We began with a nanobody of 121 residues, modelled against a PqqD family protein from Halieaceae.

Target sequence: MDLDQLISLSPKVISQEIAGETVILDLQSECYFGLDAVGSRIWQLIREDASLRTIRDTLLEEYEVEEAQLLSDLEALLADARQRGLITLHRAPHTTDQTHN

Starting nanobody: EVQLVESGGGLVQPGGSLRLSCAASGRDFSSYNMGWFRQAPGKGRELVASIEAYGGNTYYPDSVEGRFTISRDNAKRMVYLQMNSLRAEDTAVYYCAARRPLGIFNSEYYWGQGTQVTVSS

In silico complex, binder last:
Amino acid sequence: MDLDQLISLSPKVISQEIAGETVILDLQSECYFGLDAVGSRIWQLIREDASLRTIRDTLLEEYEVEEAQLLSDLEALLADARQRGLITLHRAPHTTDQTHN
Amino acid sequence: EVQLVESGGGLVQPGGSLRLSCAASGRDFSSYNMGWFRQAPGKGRELVASIEAYGGNTYYPDSVEGRFTISRDNAKRMVYLQMNSLRAEDTAVYYCAARRPLGIFNSEYYWGQGTQVTVSS
């Protein structure tokens, strides 16, 4: 997992927290999605522009989970959300060549 | 995709105990909220215990509170239901269930095939 990846929310979704869970409406597909308590925390951090590294560090502090398992679960959740069109993932450009070119 | 296989059902006398087991396969077991449901003949499925991921809370309805205990072992990918002080009304097929962290609203569960518990009286 590349912890330097950037996460963008789809501009076509609306979300609301209800009783510690998140309801997401995709305006393009008109489908409703739900996130449980942990997924809701992740979604909130993404809305606050947290890096994937910050999300990992925050969840390790807030929950009872080992890092390797958290990263595996996070990768799966993000892949599922991307496949459903709820988020996009992208990398910041590497700067190494820019300093020597 | 998680696959769930229940075991440990059987015939037991009133006041007795049983321990149900649920073996899970697939990725991401530790991130799933897990639960046990039961269904008596002619009735809908009823939640009897749930346990959240990542050291989260357990929940029990009043009908089983104090008699049933859910637990999980993430390393072995197992969920357990300890049932004590069993009564005739606990007779049902018991299903292990898993809820994905992200899914269709009003969540879909993945279900096991079920295991029969019969309390004879």
């Amino acid at each position: 997992m590349d912890l330097d990846q950037l996460i963008s929310l789809s501009p076509k979704v609306i979300s609301q927290e209800i009783a510690g869970e998140t309801v997401i409406l995709d305006l393009q597909s008109e489908c409703y999605f739900g996130l449980d308590a942990v997924g809701s925390r992740i979604w909130q951090l993404i809305r606050e522009d947290a890096s994937l590294r910050t999300i990992r560090d925050t969840l390790l502090e807030e929950y009872e989970v080992e890092e390797a398992q958290l990263l595996s679960d996070l990768e799966a959740l993000l892949a599922d959300a991307r496949q459903r069109g709820l988020i996009t993932l992208h990398r910041a450009p590497h700067t190494t060549d820019q300093t020597h070119n | 995709e998680v696959q769930l296989v229940e075991s440990g059902g059987g015939l037991v006398q009133p006041g007795g105990s049983l321990r149900l087991s649920c073996a899970a396969s697939g990725r991401d077991f530790s991130s799933y909220n897990m639960g046990w449901f039961r269904q008596a003949p002619g009735k809908g499925r009823e939640l009897v215990a749930s346990i959240e991921a990542y050291g989260g809370n357990t929940y029990y309805p009043d009908s089983v509170e104090g008699r049933f205990t859910i637990s999980r072992d993430n390393a072995k990918r197992m969920v357990y239901l300890q049932m004590n002080s069993l009564r005739a009304e606990d007779t049902a097929v018991y299903y292990c269930a898993a809820r994905r962290p992200l899914g269709i609203f009003n969540s879909e569960y993945y279900w096991g095939q079920g295991t029969q518990v019969t309390v004879s009286s």

Residues are numbered sequentially along each chain, without an antibody scheme. All structures and outcomes here came from model predictions, and experiments might tell a different story.

The nanobody leaned mostly on CDR3, whose Pro101, Gly103 and Phe105 made backbone hydrogen bonds with the target's Asp36, Gly34 and Tyr32. Its Leu102 lay against a largely nonpolar patch around the target's Leu35, Leu77, Ala81 and Leu86. In CDR2, Tyr54 rested on the target's Val38, Tyr63, Val65 and Leu70 and hydrogen-bonded to Asp73 and the Glu64 backbone. CDR1 reached the target's Gln69 and Asp73, with its own Asp28 near the like charge of Asp73.

## Step 1: position 30

Lysine in place of Ser30 was predicted to be harmless, but no real gain. The serine had hydrogen-bonded to the target's Gln69, whereas the lysine formed a salt bridge with Glu66 and the pose shifted. One polar contact seemed simply to have replaced another, and the starting design remained the current lead.

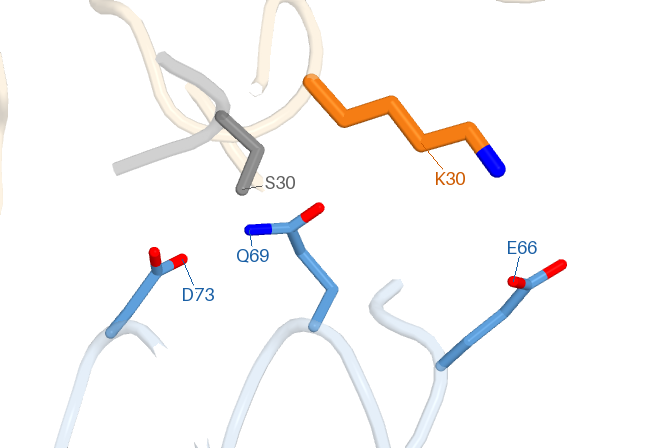
Lysine (orange) in place of Ser30 (gray), with the target's Glu66, Gln69 and Asp73 in blue. Dashes in these pictures mark polar contacts in a single prediction; only those that persist from model to model count as bonds in the text.

## Step 2: positions 104 and 106

Leucine in place of Ile104, with proline in place of Asn106, was favored by the calculation. The isoleucine had rested on the target's Phe33. The leucine lay against Leu35, Leu77, Asp80, Ala81 and Leu86, where the binder's Leu102 had started, and Leu102 now reached the target's Ile42. The proline only grazed the target's Tyr32. Fuller coverage of nonpolar surface may explain the gain, though neither swap was tested alone. Both entered the current lead.

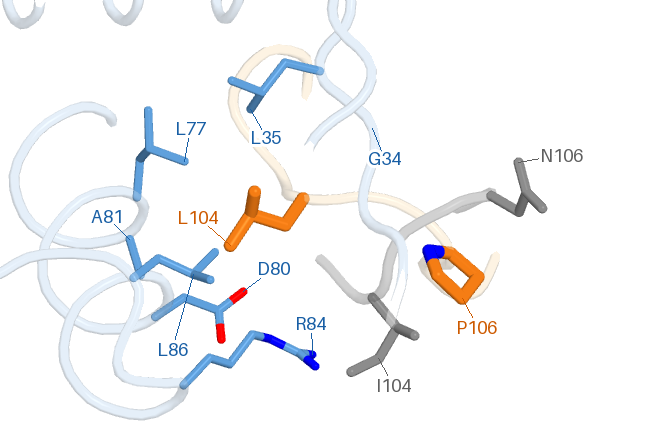
Leucine in place of Ile104 and proline in place of Asn106 near the target's Leu35, Leu77, Ala81 and Leu86, with the old binder laid onto the new pose.

## Step 3: positions 31 and 103

Lysine in place of Ser31 and phenylalanine in place of Gly103 were together predicted to be harmful. The serine had by now been hydrogen-bonding to the target's Gln69 and Asp73, while the lysine merely leaned on Gln69. The new ring found little to touch, and the binder's Tyr54 lost its backbone bond to the target's Glu64. Polar contacts had apparently been given up for little return, and both swaps were dropped.

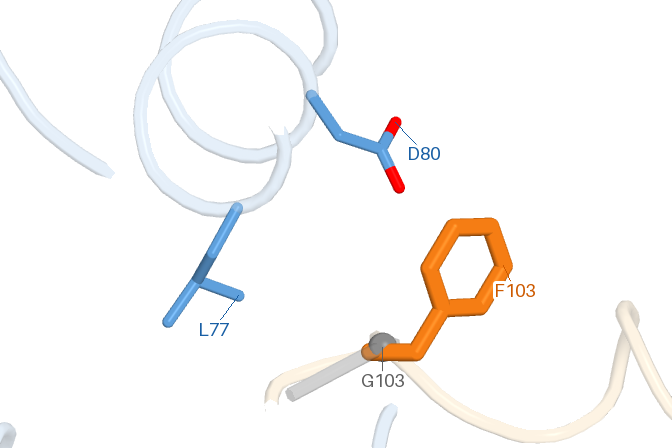
Phenylalanine in place of Gly103, with the target's Leu77 and Asp80.

## Step 4: positions 31 and 105

The calculation strongly disfavored leucine in place of Ser31 combined with valine in place of Phe105. No reliable pose emerged. Leucine could not offer the serine's side-chain hydrogen bonds, and valine may have been too short to cover the target's Gly34, Leu35 and Asp36 as the ring had. Either could have been responsible, and neither was kept.

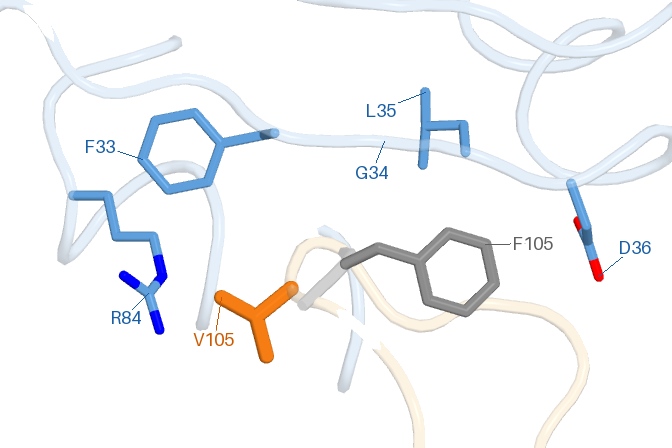
Valine in place of Phe105, with the target's Phe33, Gly34, Leu35, Asp36 and Arg84.

## Step 5: position 103

Serine in place of Gly103 was predicted to be very helpful. Like the glycine, it hardly met the target, so its own contacts did not explain the result. Its neighbours changed, however: Leu102 gained a backbone hydrogen bond to the target's Asp36, and Leu104 took over the bond to the target's Gly34 from Phe105. Serine, being less flexible than glycine, may have steadied the loop. It joined the current lead.

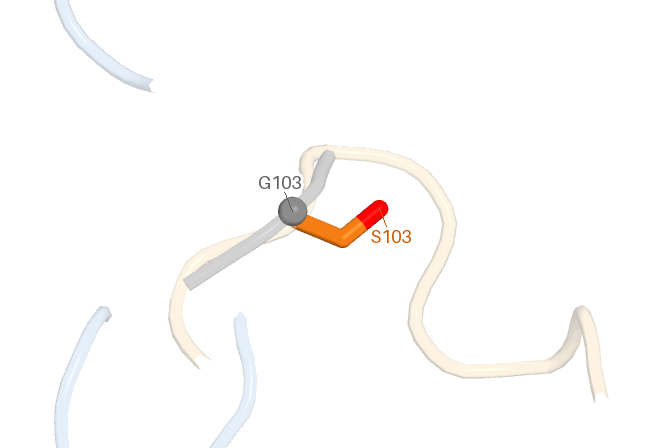
Serine in place of Gly103, with no target residue close enough to be drawn.

## Step 6: positions 105 and 106

Alanine in place of Phe105, alongside serine in place of Pro106, was heavily disfavored by the calculation. The phenylalanine had been lying against the target's Phe33 and Arg84, and the proline against Gly34. Alanine only brushed Arg84, and serine made no lasting contact. Lost packing and a looser backbone were both plausible causes, and the current lead stood.

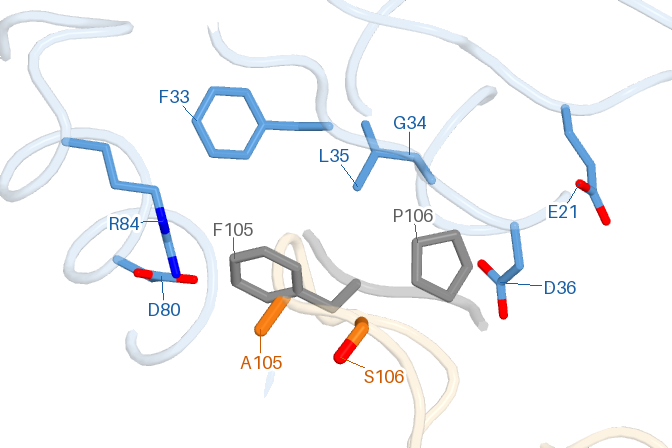
Alanine in place of Phe105 and serine in place of Pro106, with target residues including Phe33, Gly34 and Arg84.

## Step 7: positions 28 and 101

Threonine in place of Asp28, with valine in place of Pro101, was predicted to be helpful. The threonine touched the target's Gln69 as the aspartate had, but brought no negative charge to this acidic surface. The valine settled against the target's Val38 and Asp73, where proline had made only glancing contact. The binder's Ser31 regained its hydrogen bonds, and Phe105 again paired with the target's Gly34. Either swap may have contributed, and both were carried forward.

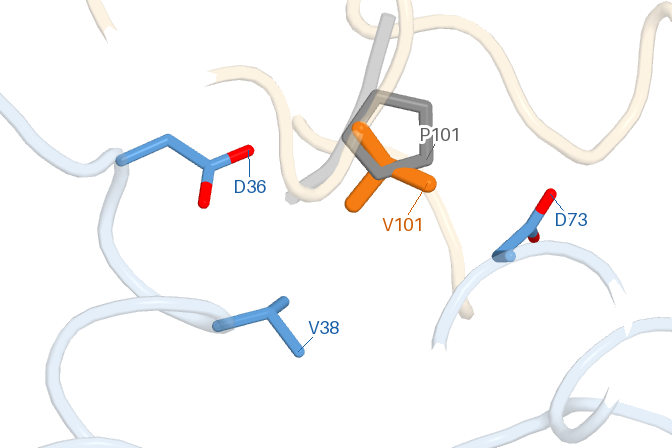
Valine in place of Pro101, with the target's Asp36, Val38 and Asp73.

## Step 8: positions 54 and 106

Histidine in place of Tyr54 and phenylalanine in place of Pro106 were predicted to be very harmful as a pair. The nanobody took a different pose, in which the histidine held none of the tyrosine's contacts. The phenylalanine, unlike the proline, packed extensively, including on the target's Leu35, Leu77, Ala81 and Leu86. That apparently could not make up for losing the earlier arrangement, and the pair was set aside.

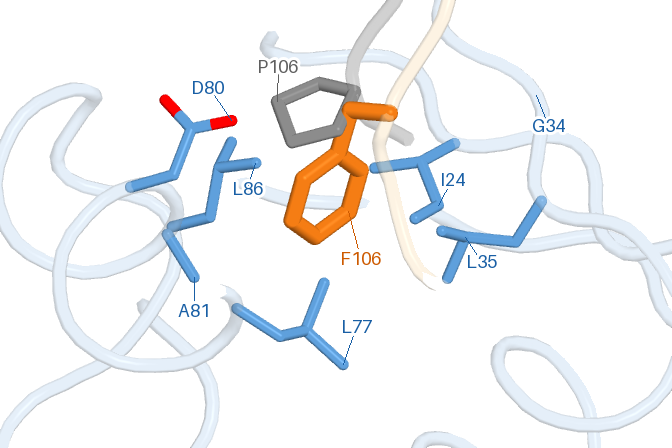
Phenylalanine in place of Pro106 near the target's Ile24, Leu35, Leu77 and Leu86, with the old binder laid onto the new pose.

## Step 9: positions 54 and 106

Histidine in place of Tyr54, this time with serine in place of Pro106, was strongly disfavored by the calculation. The model could not place the nanobody with confidence. Histidine is smaller and more polar than tyrosine, and probably suited the hydrophobic surface around the target's Val38 and Leu70 poorly. The proline had been removed again too, so the cause stayed uncertain. Neither swap was retained.

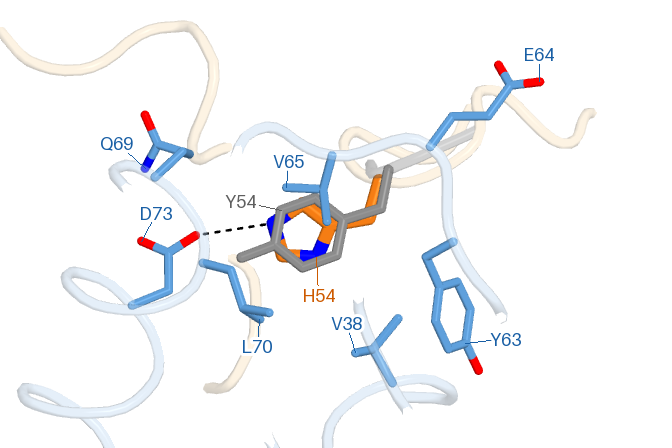
Histidine in place of Tyr54, with target residues including Val38, Tyr63, Val65 and Leu70.

## Step 10: position 102

On its own, lysine in place of Leu102 was predicted to be severely harmful. The leucine had nestled among the target's Val38, Ile42, Asp73 and Leu77, and with lysine no dependable pose remained. Burying a charge among mostly nonpolar side chains was probably too costly, even with an aspartate nearby. The leucine stayed.

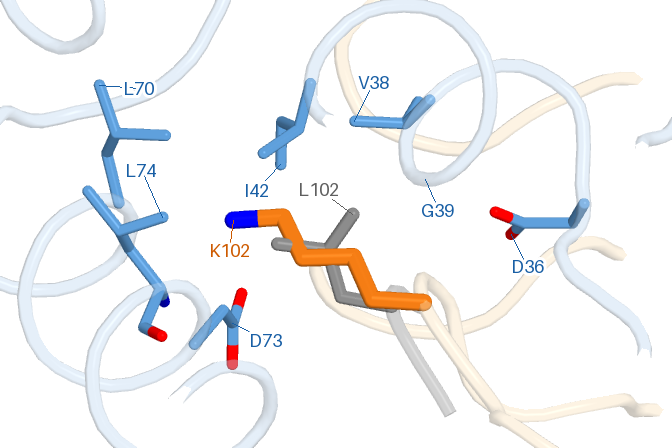
Lysine in place of Leu102, with target residues including Val38, Ile42 and Asp73.

## Step 11: positions 102 and 105

Phenylalanine in place of Leu102, together with tryptophan in place of Phe105, was sharply disfavored by the calculation. The new phenylalanine kept the leucine's contacts and added the target's Gly39 and Leu74. The tryptophan kept the bond to the target's Gly34 but traded Leu35 and Asp36 for Phe33. Meanwhile the binder's Ser31 lost its hold on the target's Gln69, and Tyr54 its bond to Glu64. The larger rings may have nudged the other loops out of position, and both were rejected.

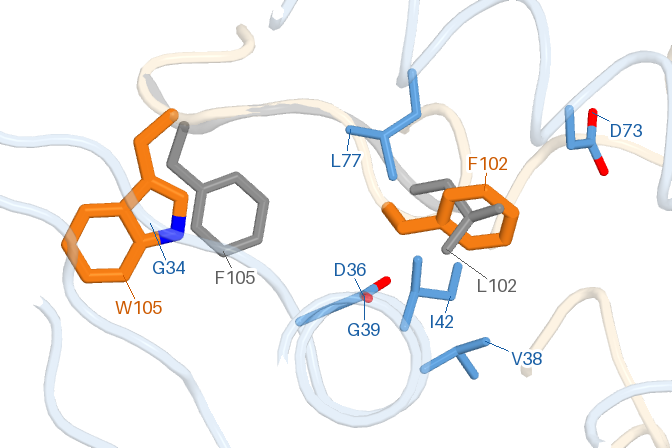
Phenylalanine in place of Leu102 and tryptophan in place of Phe105, with target residues including Gly34, Val38, Ile42 and Leu77.

## Step 12: positions 54 and 103

Threonine in place of Tyr54, with glutamate in place of Ser103, was predicted to be highly harmful. The pose changed, and the threonine made no stable contact. The glutamate formed a backbone hydrogen bond to the target's Asp36, which serine had only skimmed. A short side chain probably could not replace the tyrosine ring, though the added negative charge may also have mattered. The current lead was unchanged.

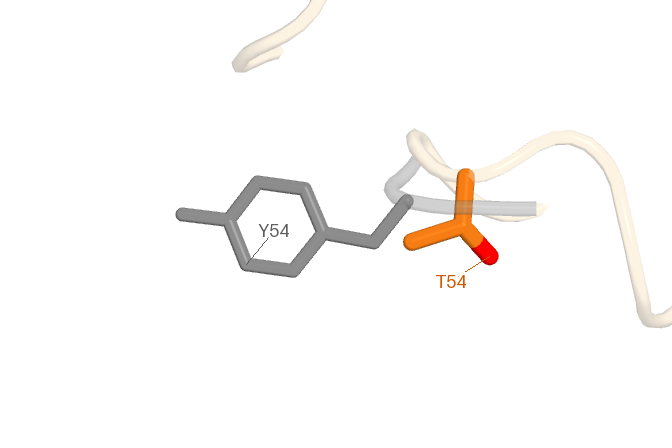
Threonine in place of Tyr54, with the old binder laid onto the new pose and no target residue close enough to be drawn.

## Step 13: position 101

The calculation disfavored lysine in place of Val101. The lysine still touched the target's Val38 and gained a salt bridge with Asp36, but gave up the valine's contact with Asp73. The binder's Asn33 lost its hydrogen bond to that same Asp36, and Tyr54 its bond to the target's Glu64. The salt bridge seemed to cost more than it brought, so valine remained.

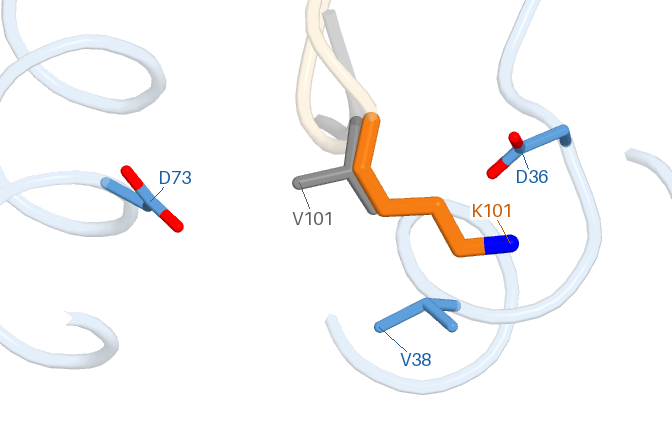
Lysine in place of Val101, with the target's Asp36, Val38 and Asp73.

## Step 14: positions 100 and 105

Phenylalanine in place of Arg100 and methionine in place of Phe105 were jointly predicted to be helpful. The arginine's salt bridge with the target's Asp73 gave way to a ring lying against Asp73 and Ala76. The methionine preserved the backbone bond to the target's Gly34 and the packing on Gly34, Leu35 and Asp36. Nonpolar cover on the helix, or a more adaptable side chain along the strand, could have accounted for the gain. Both went into the current lead.

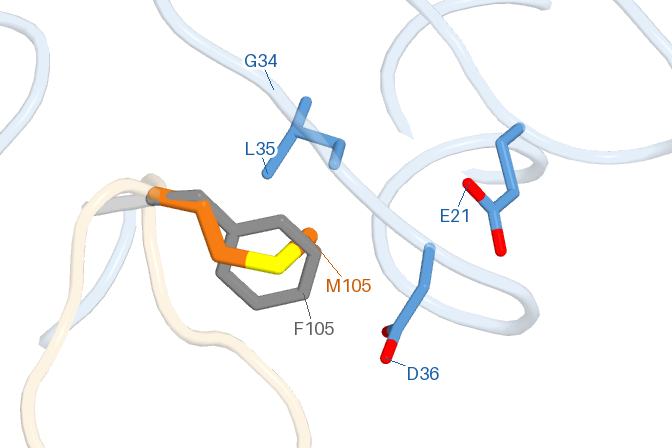
Methionine in place of Phe105, with the target's Glu21, Gly34, Leu35 and Asp36.

## Step 15: position 54

Arginine in place of Tyr54 was predicted to be very harmful. The model found no convincing pose, and here no second swap shared the blame. Although the target's Glu64 and Asp73 were close, a flexible, charged side chain was presumably a poor substitute for a ring resting on Val38, Tyr63, Val65 and Leu70. Tyrosine was retained.

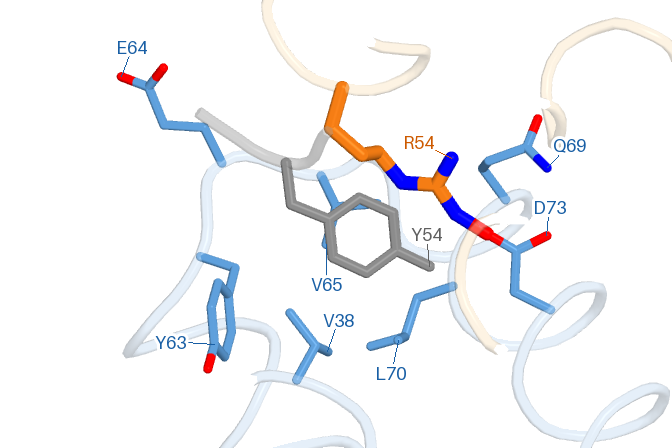
Arginine in place of Tyr54, with target residues including Val38, Tyr63, Glu64 and Asp73.

## Step 16: positions 100 and 108

Tyrosine in place of Phe100, with aspartate in place of Glu108, was disfavored by the calculation. The tyrosine added a hydrogen bond to the target's Asp73 but no longer lay on Ala76. Neither acid at position 108 made lasting contact. The nonpolar fit may have been worth more than the new bond, although an indirect effect of the aspartate could not be excluded. Both were discarded.

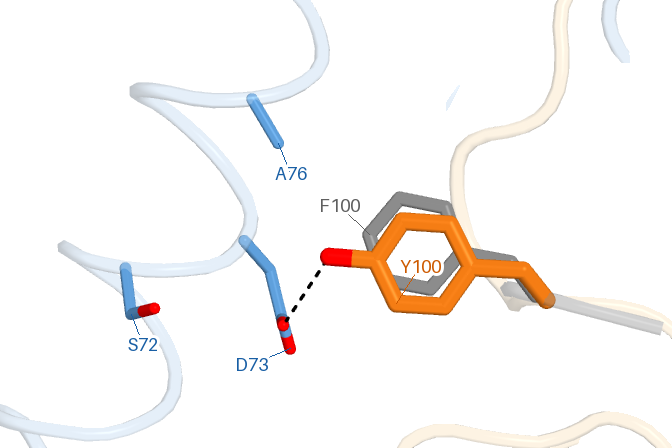
Tyrosine in place of Phe100, with the target's Ser72, Asp73 and Ala76.

## Step 17: positions 54 and 55

Leucine in place of Tyr54, plus lysine in place of Gly55, was predicted to do great harm. No trustworthy pose was found. Leucine offered neither the tyrosine's flat ring nor its hydroxyl, and replacing the glycine, which had just grazed the target's Glu64, may have strained the CDR2 turn. The current lead held.

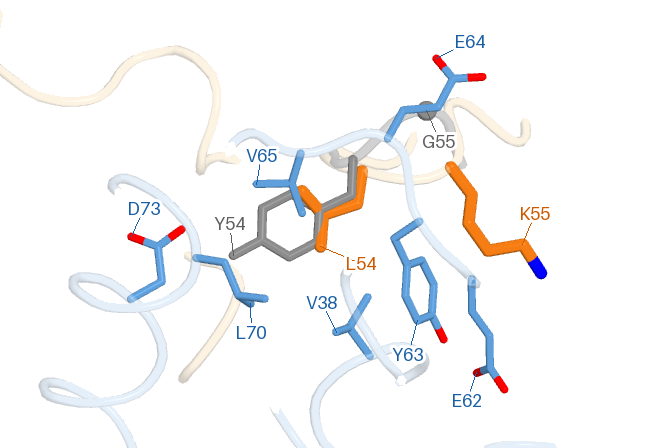
Leucine in place of Tyr54 and lysine in place of Gly55, laid onto the earlier pose, with target residues including Val38, Tyr63 and Glu64.

## Step 18: positions 54 and 100

The calculation heavily disfavored phenylalanine in place of Tyr54 paired with arginine in place of Phe100. The ring at 54 kept its hydrophobic neighbours but lost the hydrogen bonds to the target's Asp73 and Glu64. The arginine restored its salt bridge with Asp73 at the expense of packing on Ala76. This hinted that the tyrosine's hydroxyl mattered, though part of step 14 had also been undone. Neither swap survived.

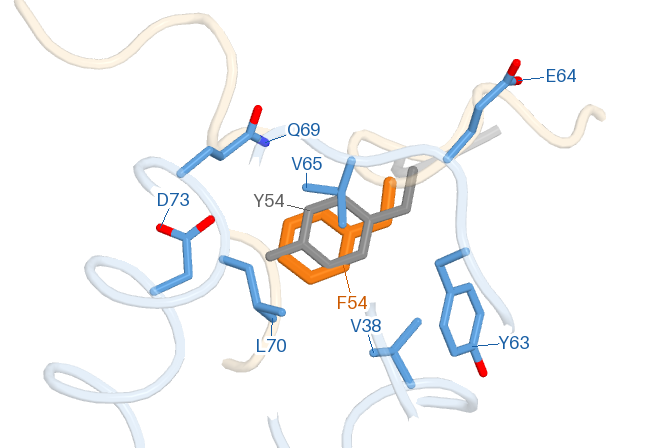
Phenylalanine in place of Tyr54, with target residues including Val38, Glu64, Leu70 and Asp73.

## Step 19: position 101

Glycine in place of Val101 was predicted to be very harmful. The contact with the target's Val38 vanished, and the effects spread along CDR3: Phe100 left the target's Ala76, Leu102 left Leu77, and the backbone bond to Gly34 passed from Met105 to Leu104. The valine had probably braced the loop as well as touching the target, and it was kept.

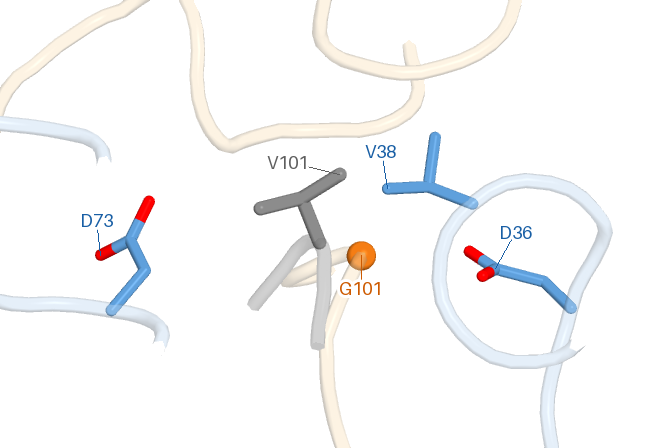
Glycine in place of Val101, with the target's Asp36, Val38 and Asp73.

## The resulting design

The best design overall was the one from step 14, which the calculation favored over the start by a wide margin and modelled with a confident interface. Its new residues were Thr28, Phe100, Val101, Ser103, Leu104, Met105 and Pro106.

Final nanobody: EVQLVESGGGLVQPGGSLRLSCAASGRTFSSYNMGWFRQAPGKGRELVASIEAYGGNTYYPDSVEGRFTISRDNAKRMVYLQMNSLRAEDTAVYYCAARFVLSLMPSEYYWGQGTQVTVSS

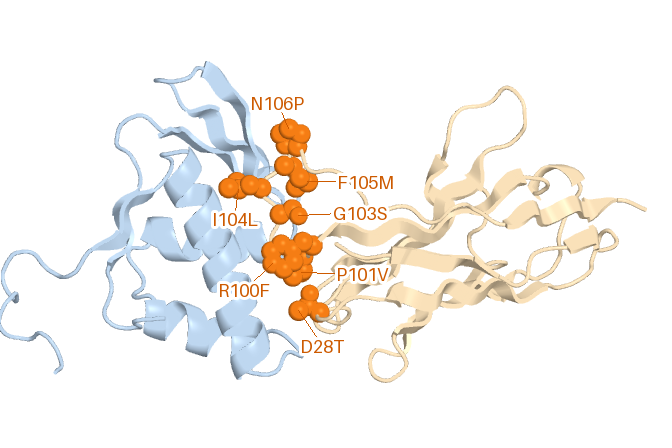
The final complex, with the target in pale blue, the binder in pale orange and the side chains that differ from the start as orange spheres.

## What this target asked of a binder

The predictions favored a largely nonpolar CDR3. Leucine suited position 102, against the target's Val38, Ile42 and Leu77, and position 104, against Leu35, Leu77, Ala81 and Leu86. A compact valine at 101 met the target's Val38, and phenylalanine at 100 covered Asp73 and Ala76. At 105, methionine or phenylalanine lay along the target's strand, bonded through the backbone to Gly34. Serine at 103 gave a large predicted gain with almost no contact of its own.

Outside CDR3, the predictions favored tyrosine at 54, with its ring on the target's Val38, Tyr63, Val65 and Leu70 and a hydrogen bond to Asp73. Every design that replaced it fared far worse, though only arginine was tried alone. In CDR1, the preferred design had small polar side chains, Thr28 beside the target's Gln69 and Ser31 bonded to Gln69 and Asp73.

The predictions argued against positive charge at 54, 101 or 102, despite the acidic residues nearby, and against glycine at 101. Less certainly, since these came in pairs, they disfavored short side chains at 105 and enlarging 102 and 105 together. On this target, the calculation tended to prefer well-fitted nonpolar packing and intact hydrogen bonds to an added salt bridge.